Designing an antibody against a bacterial DUF3850 protein

A tryptophan in a surface loop is the landmark of this site on a bacterial DUF3850 domain-containing protein. The binder is an antibody Fv. All structures and binding outcomes here are predictions from modeled complexes, not measurements.

Target: MNHELKTWPPYYQAIIDGKKRFEIRKNDRCFSIGDVLRLREYDPAKELDPITEKYTGRYCYVRVDYVLSDFLALEEDYVAMSITLIN

Starting antibody: VH: EVQLVESGGGVVQPGGSLRLSCAASGFTVSDYYMHWVRQAPGKGLEWVSVIVAEEGYAYYADSVKGRFSISRDDSKNSLYLQMNSLRTEDTALYYCAKDGFLSFLLSFPTEFGMDVWGQGTTVTVSS VL: QSVLTQPPSASGTPGQRVTISCSGSSSNIGRNFVNWYQQLPGTAPKLLIYSDNRRPSGVPDRFSGSKSGTSASLAISGLQSEDEADYYCAALDDDGLAVFGGGTKLTVL

Backbone model:
Amino acid sequence: MNHELKTWPPYYQAIIDGKKRFEIRKNDRCFSIGDVLRLREYDPAKELDPITEKYTGRYCYVRVDYVLSDFLALEEDYVAMSITLIN
Amino acid sequence: EVQLVESGGGVVQPGGSLRLSCAASGFTVSDYYMHWVRQAPGKGLEWVSVIVAEEGYAYYADSVKGRFSISRDDSKNSLYLQMNSLRTEDTALYYCAKDGFLSFLLSFPTEFGMDVWGQGTTVTVSS
Amino acid sequence: QSVLTQPPSASGTPGQRVTISCSGSSSNIGRNFVNWYQQLPGTAPKLLIYSDNRRPSGVPDRFSGSKSGTSASLAISGLQSEDEADYYCAALDDDGLAVFGGGTKLTVL
Repeated sequence: MNHELKTWPPYYQAIIDGKKRFEIRKNDRCFSIGDVLRLREYDPAKELDPITEKYTGRYCYVRVDYVLSDFLALEEDYVAMSITLIN
Repeated sequence: EVQLVESGGGVVQPGGSLRLSCAASGFTVSDYYMHWVRQAPGKGLEWVSVIVAEEGYAYYADSVKGRFSISRDDSKNSLYLQMNSLRTEDTALYYCAKDGFLSFLLSFPTEFGMDVWGQGTTVTVSS
Repeated sequence: QSVLTQPPSASGTPGQRVTISCSGSSSNIGRNFVNWYQQLPGTAPKLLIYSDNRRPSGVPDRFSGSKSGTSASLAISGLQSEDEADYYCAALDDDGLAVFGGGTKLTVL
């Protein structure tokens, strides 16, 4: 299953650099192992464009390799995921 | 003890500049989202700016974009707000606030929570 | 400029229950968690509710939050004179940036 997610520029950069290998998101979707996340760089400082909005045009794909939920130290409304860059 | 203390407020004419400071103790400012929030006399709270933990990226309310600049000095554990081209509508009590959420965990925030506030510093812009 | 709409005032008598509404849109409350802040006269705001309905340590359980669709509500039961304050709802917008409601002045009669 594919999910499309906004990502602020510093975290987008950390992901493509291979430094940030996890995602924590509000558990408002059915994230599963094997899902593909399309992470789109979204810059609140960018001037609003009627077509591209505040997306910079950069994006990457990551695969969900592991899912952590229902863990005592993780707030119930969140899910944590290990991710691997797909290219 | 977690504490924030603002300073640098004062009286300035329209078009002038001021630099506000916020000294933090009991936590490391670069580990958290840090905000400036202002409150005009007799009015409600208005979010002004945020500086993102670790990376230092900054975002601003439309009303202050291009005029205000948030920054931090990690060696002094302090947050700053440089205010330029001040207008009478910038008159307010300015608070700095700590966000209780860790910035490196979420790549796009869905919540915030300003769990520690300073007492504020007053900025008056008048002729 | 407040995208989150609150009634400007509310009132109640000691011991009663009062609610304060906060109306937003799908771009803020509909997607993102709601916070509530209490501001006692002459003091800084204090985080009262986070994640729609959770209380920080030290906040009495007579304060409760709820959300339905694009609207949120703060309820105060067992109203006390020291609850007289301004109350603000807040949420992140579609940019991930904070917005506050216009505030509600609560008077305890």

Numbering runs sequentially along each chain, without an antibody scheme. Target Trp8 is surrounded by heavy-chain CDR-H2 and CDR-H3 and light-chain CDR-L3. CDR-H3 also crosses the strand bearing target Phe22 to Lys26, while CDR-L1 and CDR-L2 approach the acidic loop from target Glu75 to Asp77. Each trial modifies the baseline, the best design so far.

The first trial makes heavy-chain Leu105→Ser/Ser107→Gly/Phe108→Tyr, and predicted affinity falls sharply. These CDR-H3 residues originally pack against target Phe22 and Ile24, hydrogen-bond to target Lys20 and Glu23, and cover target Lys6 and Trp8, respectively. The variant has no reliable pose, so its contacts cannot be interpreted.

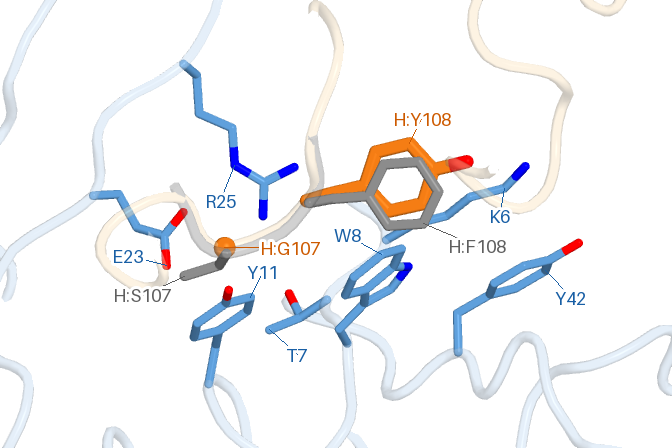
Heavy-chain Ser107→Gly/Phe108→Tyr near target Lys6, Trp8 and Glu23, with old side chains gray, new ones orange and target residues blue. Only one of the repeated predictions is pictured each time, with dashes for its possible hydrogen bonds; the text counts only contacts that most of the models share.

Heavy-chain Ser107→His alone is predicted to diminish binding greatly. Histidine keeps the backbone bond to target Trp8, still bonds to target Glu23 and adds packing on target Leu5 and Thr7, but loses target Tyr11 and Lys20. The ring probably crowds a space suited to a small hydroxyl.

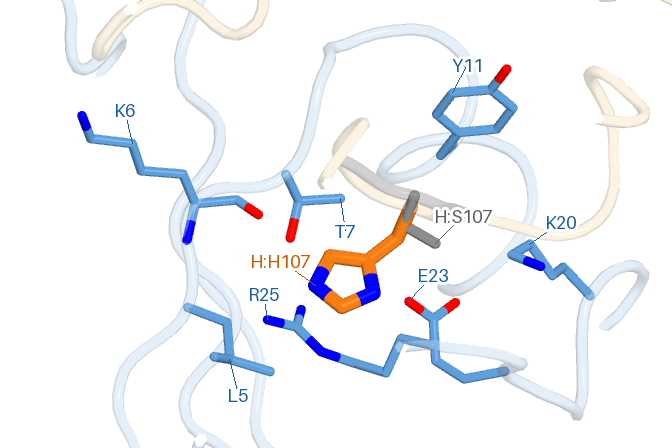
Heavy-chain Ser107→His among target Leu5, Thr7, Lys20 and Glu23.

With heavy-chain Leu106→Phe, predicted affinity rises. Leucine packs only against target Tyr78, whereas phenylalanine also reaches target Ile24. Bridging these hydrophobic side chains seems to outweigh lost packing on target Tyr11 and Phe22 nearby. The change enters the baseline.

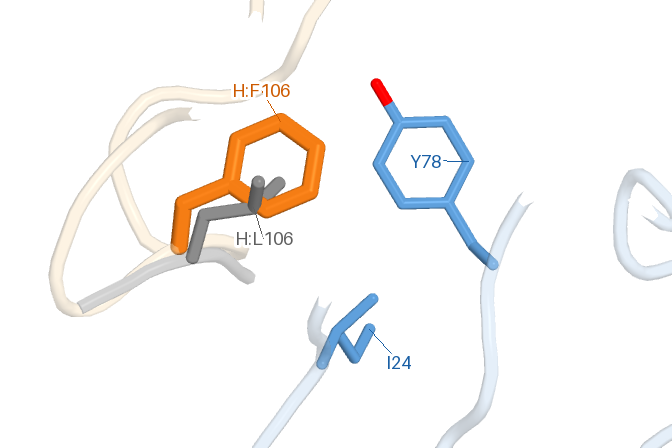
Heavy-chain Leu106→Phe beside target Ile24 and Tyr78.

Light-chain Phe33→Tyr is predicted to diminish binding. This CDR-L1 ring still packs against target Lys26, Asp77 and Tyr78, and gains a hydrogen bond to Asp77. However, light-chain Arg54 loses its salt bridge to that aspartate, and other contacts with target Lys26 disappear, so the new bond may come at its neighbors' expense.

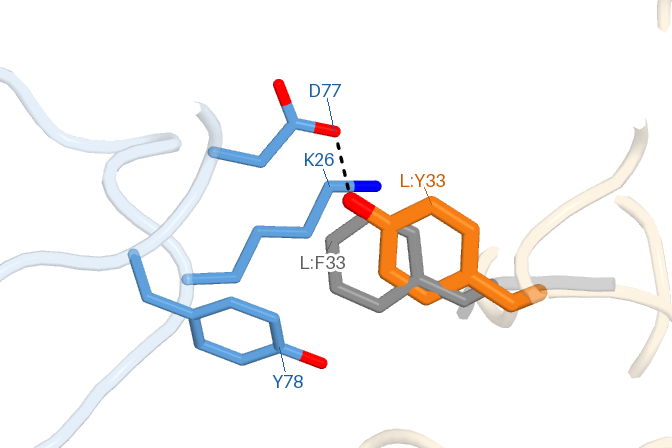
Light-chain Phe33→Tyr with target Lys26, Asp77 and Tyr78.

Predicted affinity falls with light-chain Gly96→Lys in CDR-L3. Glycine only grazes target Trp8, and lysine finds no lasting partner. Light-chain Asp94 and Asp95 lose backbone bonds to target Lys6 and Trp8, suggesting that glycine permits the loop shape these bonds need.

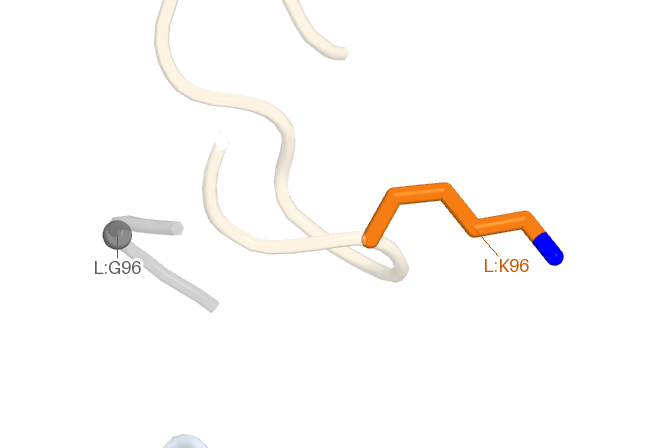
Light-chain Gly96→Lys, with the old binder overlaid on the new pose and no target residue near enough to draw.

Combining heavy-chain Leu105→Met with light-chain Phe33→Leu is predicted to diminish binding. Methionine retains packing on target Ile24 but drops the backbone bond to target Lys20. The new leucine touches target Lys26 and Tyr78 but no longer Asp77. Either loss could be responsible.

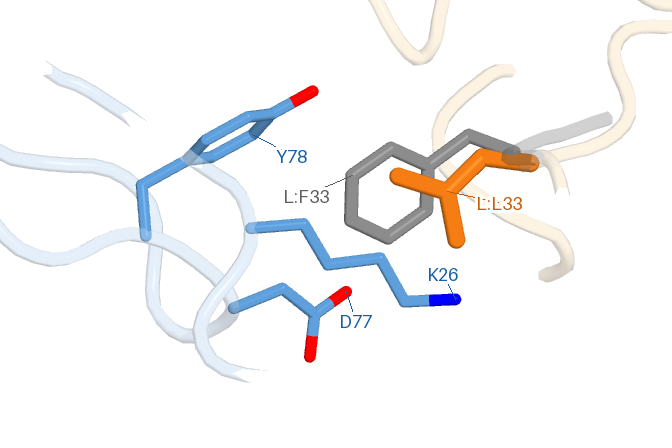
Light-chain Phe33→Leu near target Lys26, Asp77 and Tyr78.

Heavy-chain Thr110→Ile/Gly113→Arg is predicted to boost binding. Threonine packs only on target Lys26, while the more hydrophobic isoleucine also reaches target Arg25 and Tyr78. Arginine, where glycine had no steady contact, takes over the salt bridge to target Glu75 from light-chain Arg54. Their contributions cannot be separated, and both join the baseline.

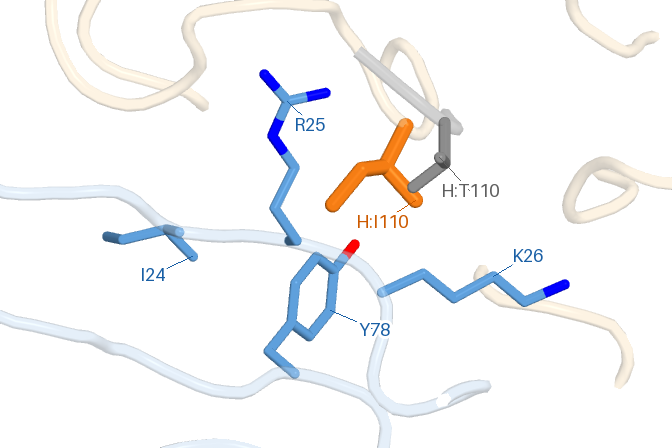
Heavy-chain Thr110→Ile beside target Ile24, Arg25, Lys26 and Tyr78.

After heavy-chain Glu111→Tyr, predicted affinity falls. Both residues hydrogen-bond to target Tyr78, and tyrosine adds packing there. Heavy-chain Ser107 loses its bond to target Lys20, but other contacts form, leaving no clear explanation.

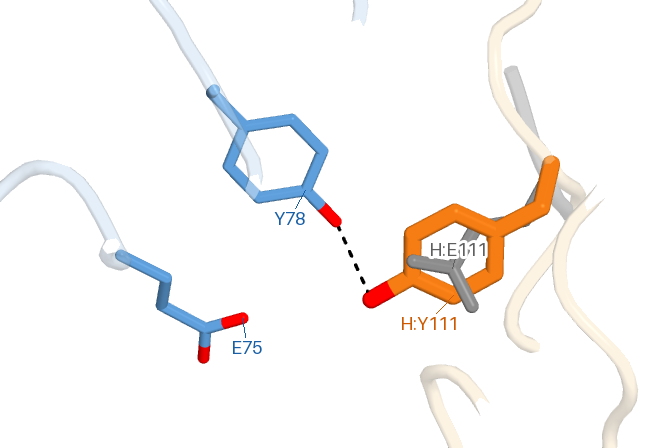
Heavy-chain Glu111→Tyr near target Glu75 and Tyr78.

Predicted affinity rises when heavy-chain Gly100→Val accompanies light-chain Asn32→Asp/Phe33→Tyr. Valine, like glycine, has no steady target contact, though heavy-chain Phe101 now packs on target Tyr78 and heavy-chain Ile110 on target Ile24. Aspartate brings a complementary charge to the edge of target Lys26. Tyrosine keeps its packing on that lysine and again bonds to target Asp77. Since it was unfavorable alone in an earlier baseline, its value may depend on its surroundings. All three changes are carried forward.

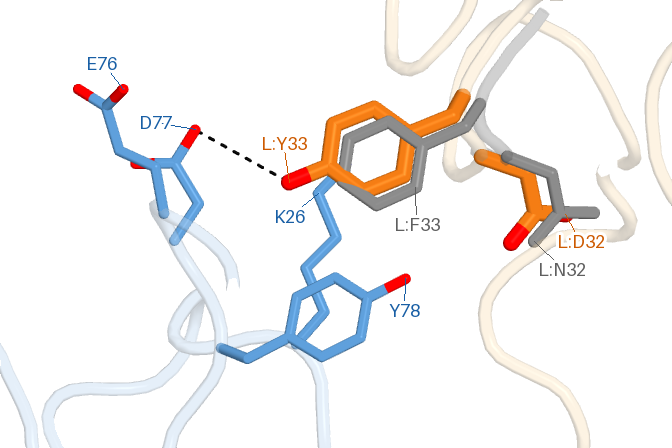
Light-chain Asn32→Asp/Phe33→Tyr with target Lys26, Glu76, Asp77 and Tyr78.

Light-chain Asp94→Gln/Gly96→Lys is predicted to diminish binding substantially. Position 94 trades its backbone bond to target Lys6 for one to target Lys54, and the new lysine again lacks a partner. CDR-L3 appears displaced, although the two changes cannot be weighed separately.

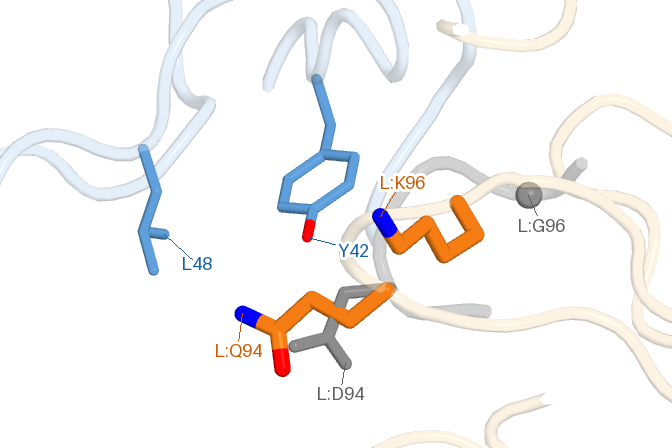
Light-chain Asp94→Gln/Gly96→Lys near target Tyr42 and Leu48, with the old binder overlaid on the new pose.

With heavy-chain Phe106→Leu/Phe112→Tyr, predicted affinity falls. Leucine holds target Ile24 but loses Tyr78, while either ring at position 112 merely brushes target Trp8. This fits the earlier preference for phenylalanine at 106.

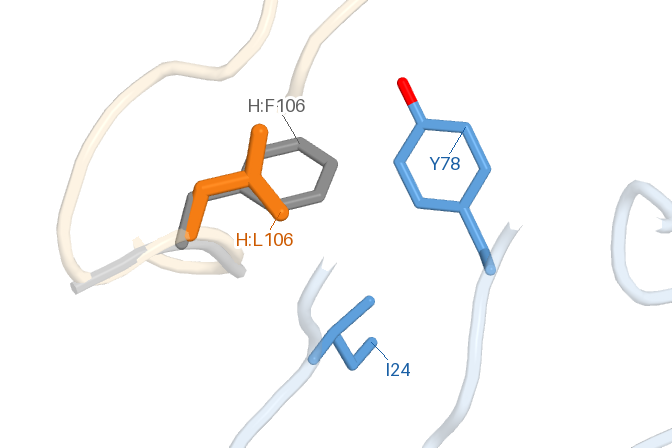
Heavy-chain Phe106→Leu beside target Ile24 and Tyr78.

Predicted affinity falls steeply with heavy-chain Phe104→Met/Phe108→Leu. Methionine packs on target Tyr11, which phenylalanine only skimmed, and leucine preserves contact with target Lys6 and Trp8. These contacts do not explain the decline, though flat aromatic faces may fit better than aliphatic chains.

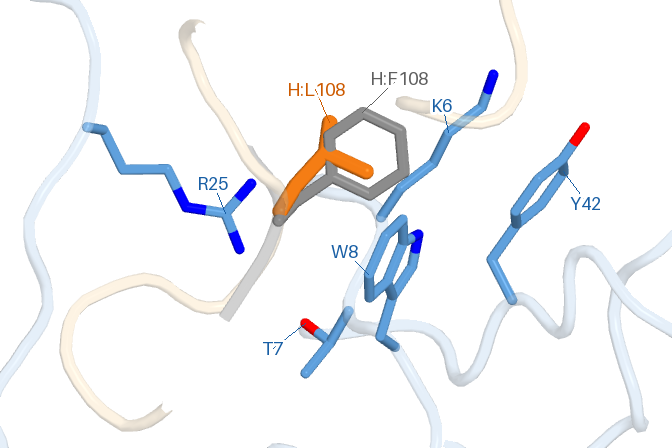
Heavy-chain Phe108→Leu among target Lys6, Trp8, Arg25 and Tyr42.

Light-chain Asp32→Thr is predicted to diminish binding. Both residues make only glancing contact with target Lys26, but threonine lacks the opposite charge. Weaker electrostatic attraction is a plausible cause, and heavy-chain Ile110 also loses target Ile24.

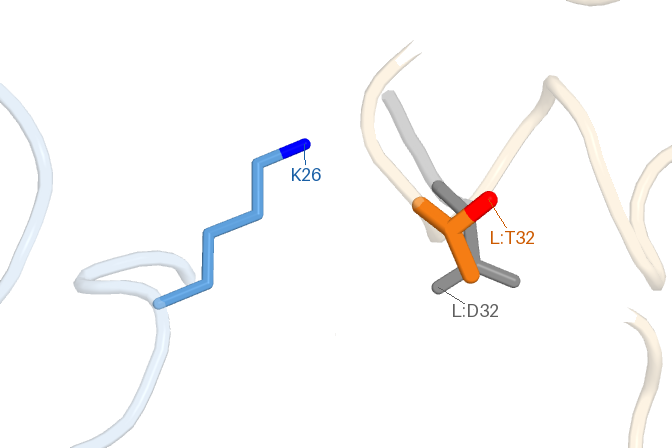
Light-chain Asp32→Thr near target Lys26.

Heavy-chain Leu105→Thr with light-chain Tyr33→Asp/Gly96→Asn produces a large fall in predicted affinity. The shorter threonine gives up firm packing on target Phe22 and Ile24 and the backbone bond to target Lys20. Aspartate forms a salt bridge with target Lys26 but loses the ring's packing and its bond to target Asp77. Asparagine makes no steady contact. The salt bridge apparently cannot repay these combined losses.

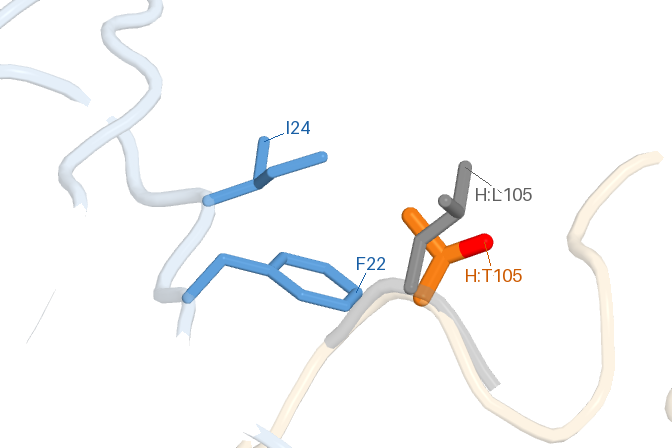
Heavy-chain Leu105→Thr beside target Phe22 and Ile24.

Heavy-chain Tyr57→His/Ile110→Tyr/Phe112→Tyr is predicted to diminish binding markedly. Histidine preserves packing on target Pro10, and position 112 stays marginal to target Trp8. Tyrosine at 110 gains a bond to the backbone of target Lys26 but loses Ile24, while heavy-chain Phe101 and Glu111 release target Tyr78. The larger ring may disturb this cluster, but its effect is not isolated.

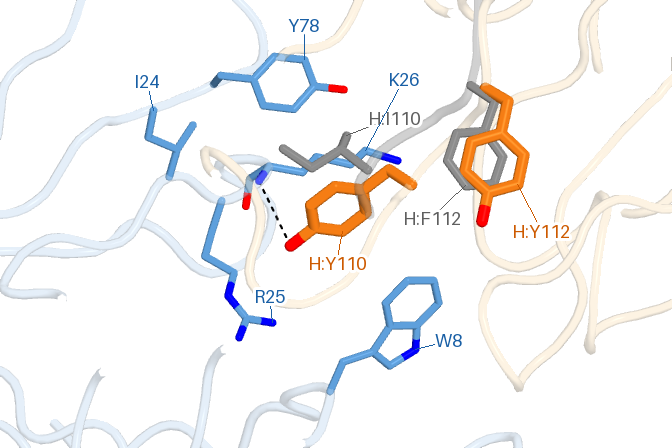
Heavy-chain Ile110→Tyr/Phe112→Tyr with target Trp8, Ile24, Lys26 and Tyr78.

Predicted affinity falls with heavy-chain Phe106→Leu/Ile110→Asp. Leucine again loses target Tyr78. Aspartate bonds to the backbone of target Lys26, but abandons target Ile24, Arg25 and Tyr78 and sits near the like-charged target Asp28. Lost packing and repulsion may both contribute.

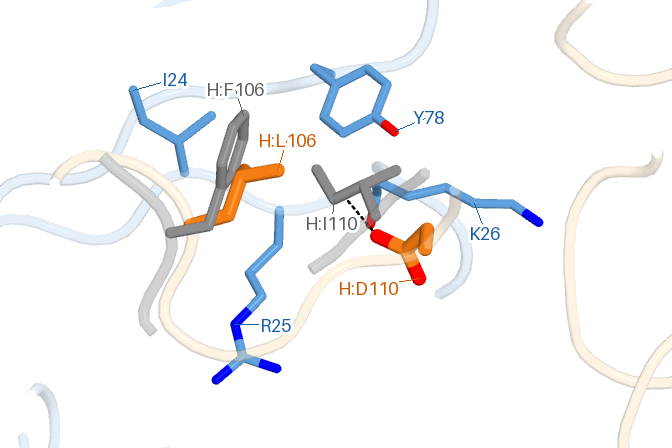
Heavy-chain Phe106→Leu/Ile110→Asp near target Ile24, Arg25, Lys26 and Tyr78.

Pairing heavy-chain Arg113→Tyr with light-chain Arg54→Lys is predicted to diminish binding. Tyrosine makes no steady contact where arginine paired with target Glu75. The new lysine pairs with Glu75 instead of target Glu76, probably leaving the acidic loop less well complemented.

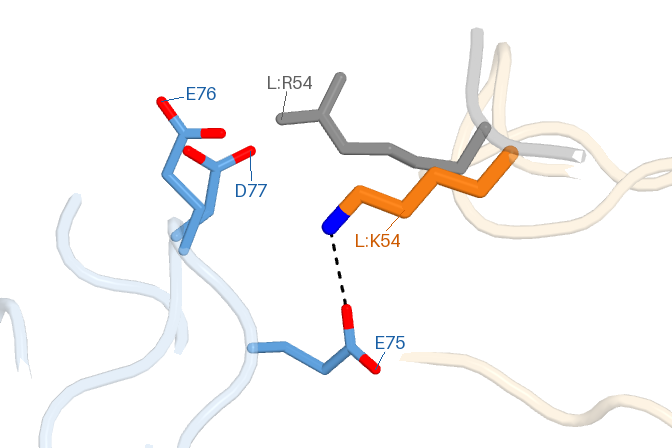
Light-chain Arg54→Lys facing target Glu75, Glu76 and Asp77.

When heavy-chain Phe108→Asn accompanies light-chain Arg31→Glu, predicted affinity falls sharply. Asparagine still touches target Lys6 but replaces packing on target Trp8 with a hydrogen bond, and heavy-chain Val52 also loses that tryptophan. Glutamate removes a like charge near target Lys6 but forfeits the backbone bond to target Lys26. Uncovering the tryptophan is one plausible cost.

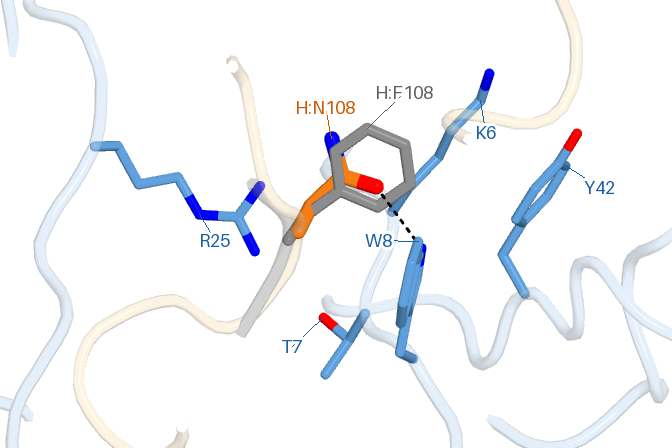
Heavy-chain Phe108→Asn among target Lys6, Trp8, Arg25 and Tyr42.

The best design carries heavy-chain Gly100→Val/Leu106→Phe/Thr110→Ile/Gly113→Arg and light-chain Asn32→Asp/Phe33→Tyr. Its predicted affinity is far above that of the starting antibody, and its interface is modeled with confidence.

Final antibody: VH: EVQLVESGGGVVQPGGSLRLSCAASGFTVSDYYMHWVRQAPGKGLEWVSVIVAEEGYAYYADSVKGRFSISRDDSKNSLYLQMNSLRTEDTALYYCAKDVFLSFLFSFPIEFRMDVWGQGTTVTVSS VL: QSVLTQPPSASGTPGQRVTISCSGSSSNIGRDYVNWYQQLPGTAPKLLIYSDNRRPSGVPDRFSGSKSGTSASLAISGLQSEDEADYYCAALDDDGLAVFGGGTKLTVL

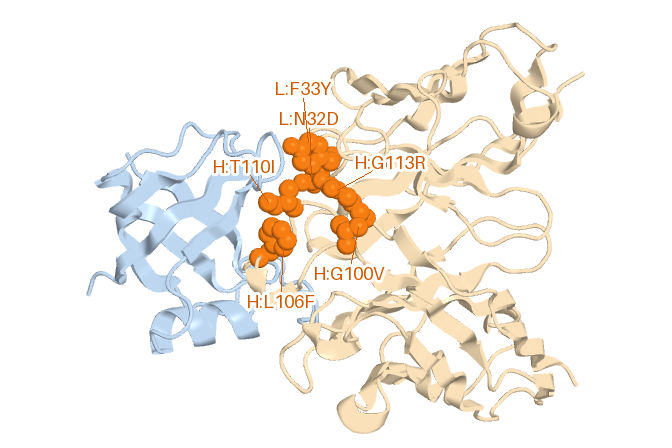
The final complex, with the target pale blue, the binder pale orange and side chains that differ from the start as orange spheres.

The predictions favor hydrophobic cover for target Trp8, supplied by heavy-chain Val52, Tyr59, Phe108 and Pro109 and light-chain Leu97. Beside it, they favor the small polar heavy-chain Ser107 for target Lys20 and Glu23, and light-chain Gly96 next to the backbone bonds of Asp94 and Asp95. The patch formed by target Phe22, Ile24 and Tyr78 suits heavy-chain Leu105, Phe106 and Ile110, with Glu111 bonding to the tyrosine. At the edge, the favored design sets heavy-chain Arg113 and light-chain Arg54 against target Glu75 and Glu76, and light-chain Asp32 and an aromatic residue at 33 beside target Lys26. Several of these preferences rest on combined changes. The models argue against bulk at heavy-chain 107, replacing light-chain Gly96, and trading hydrophobic packing for an isolated polar bond.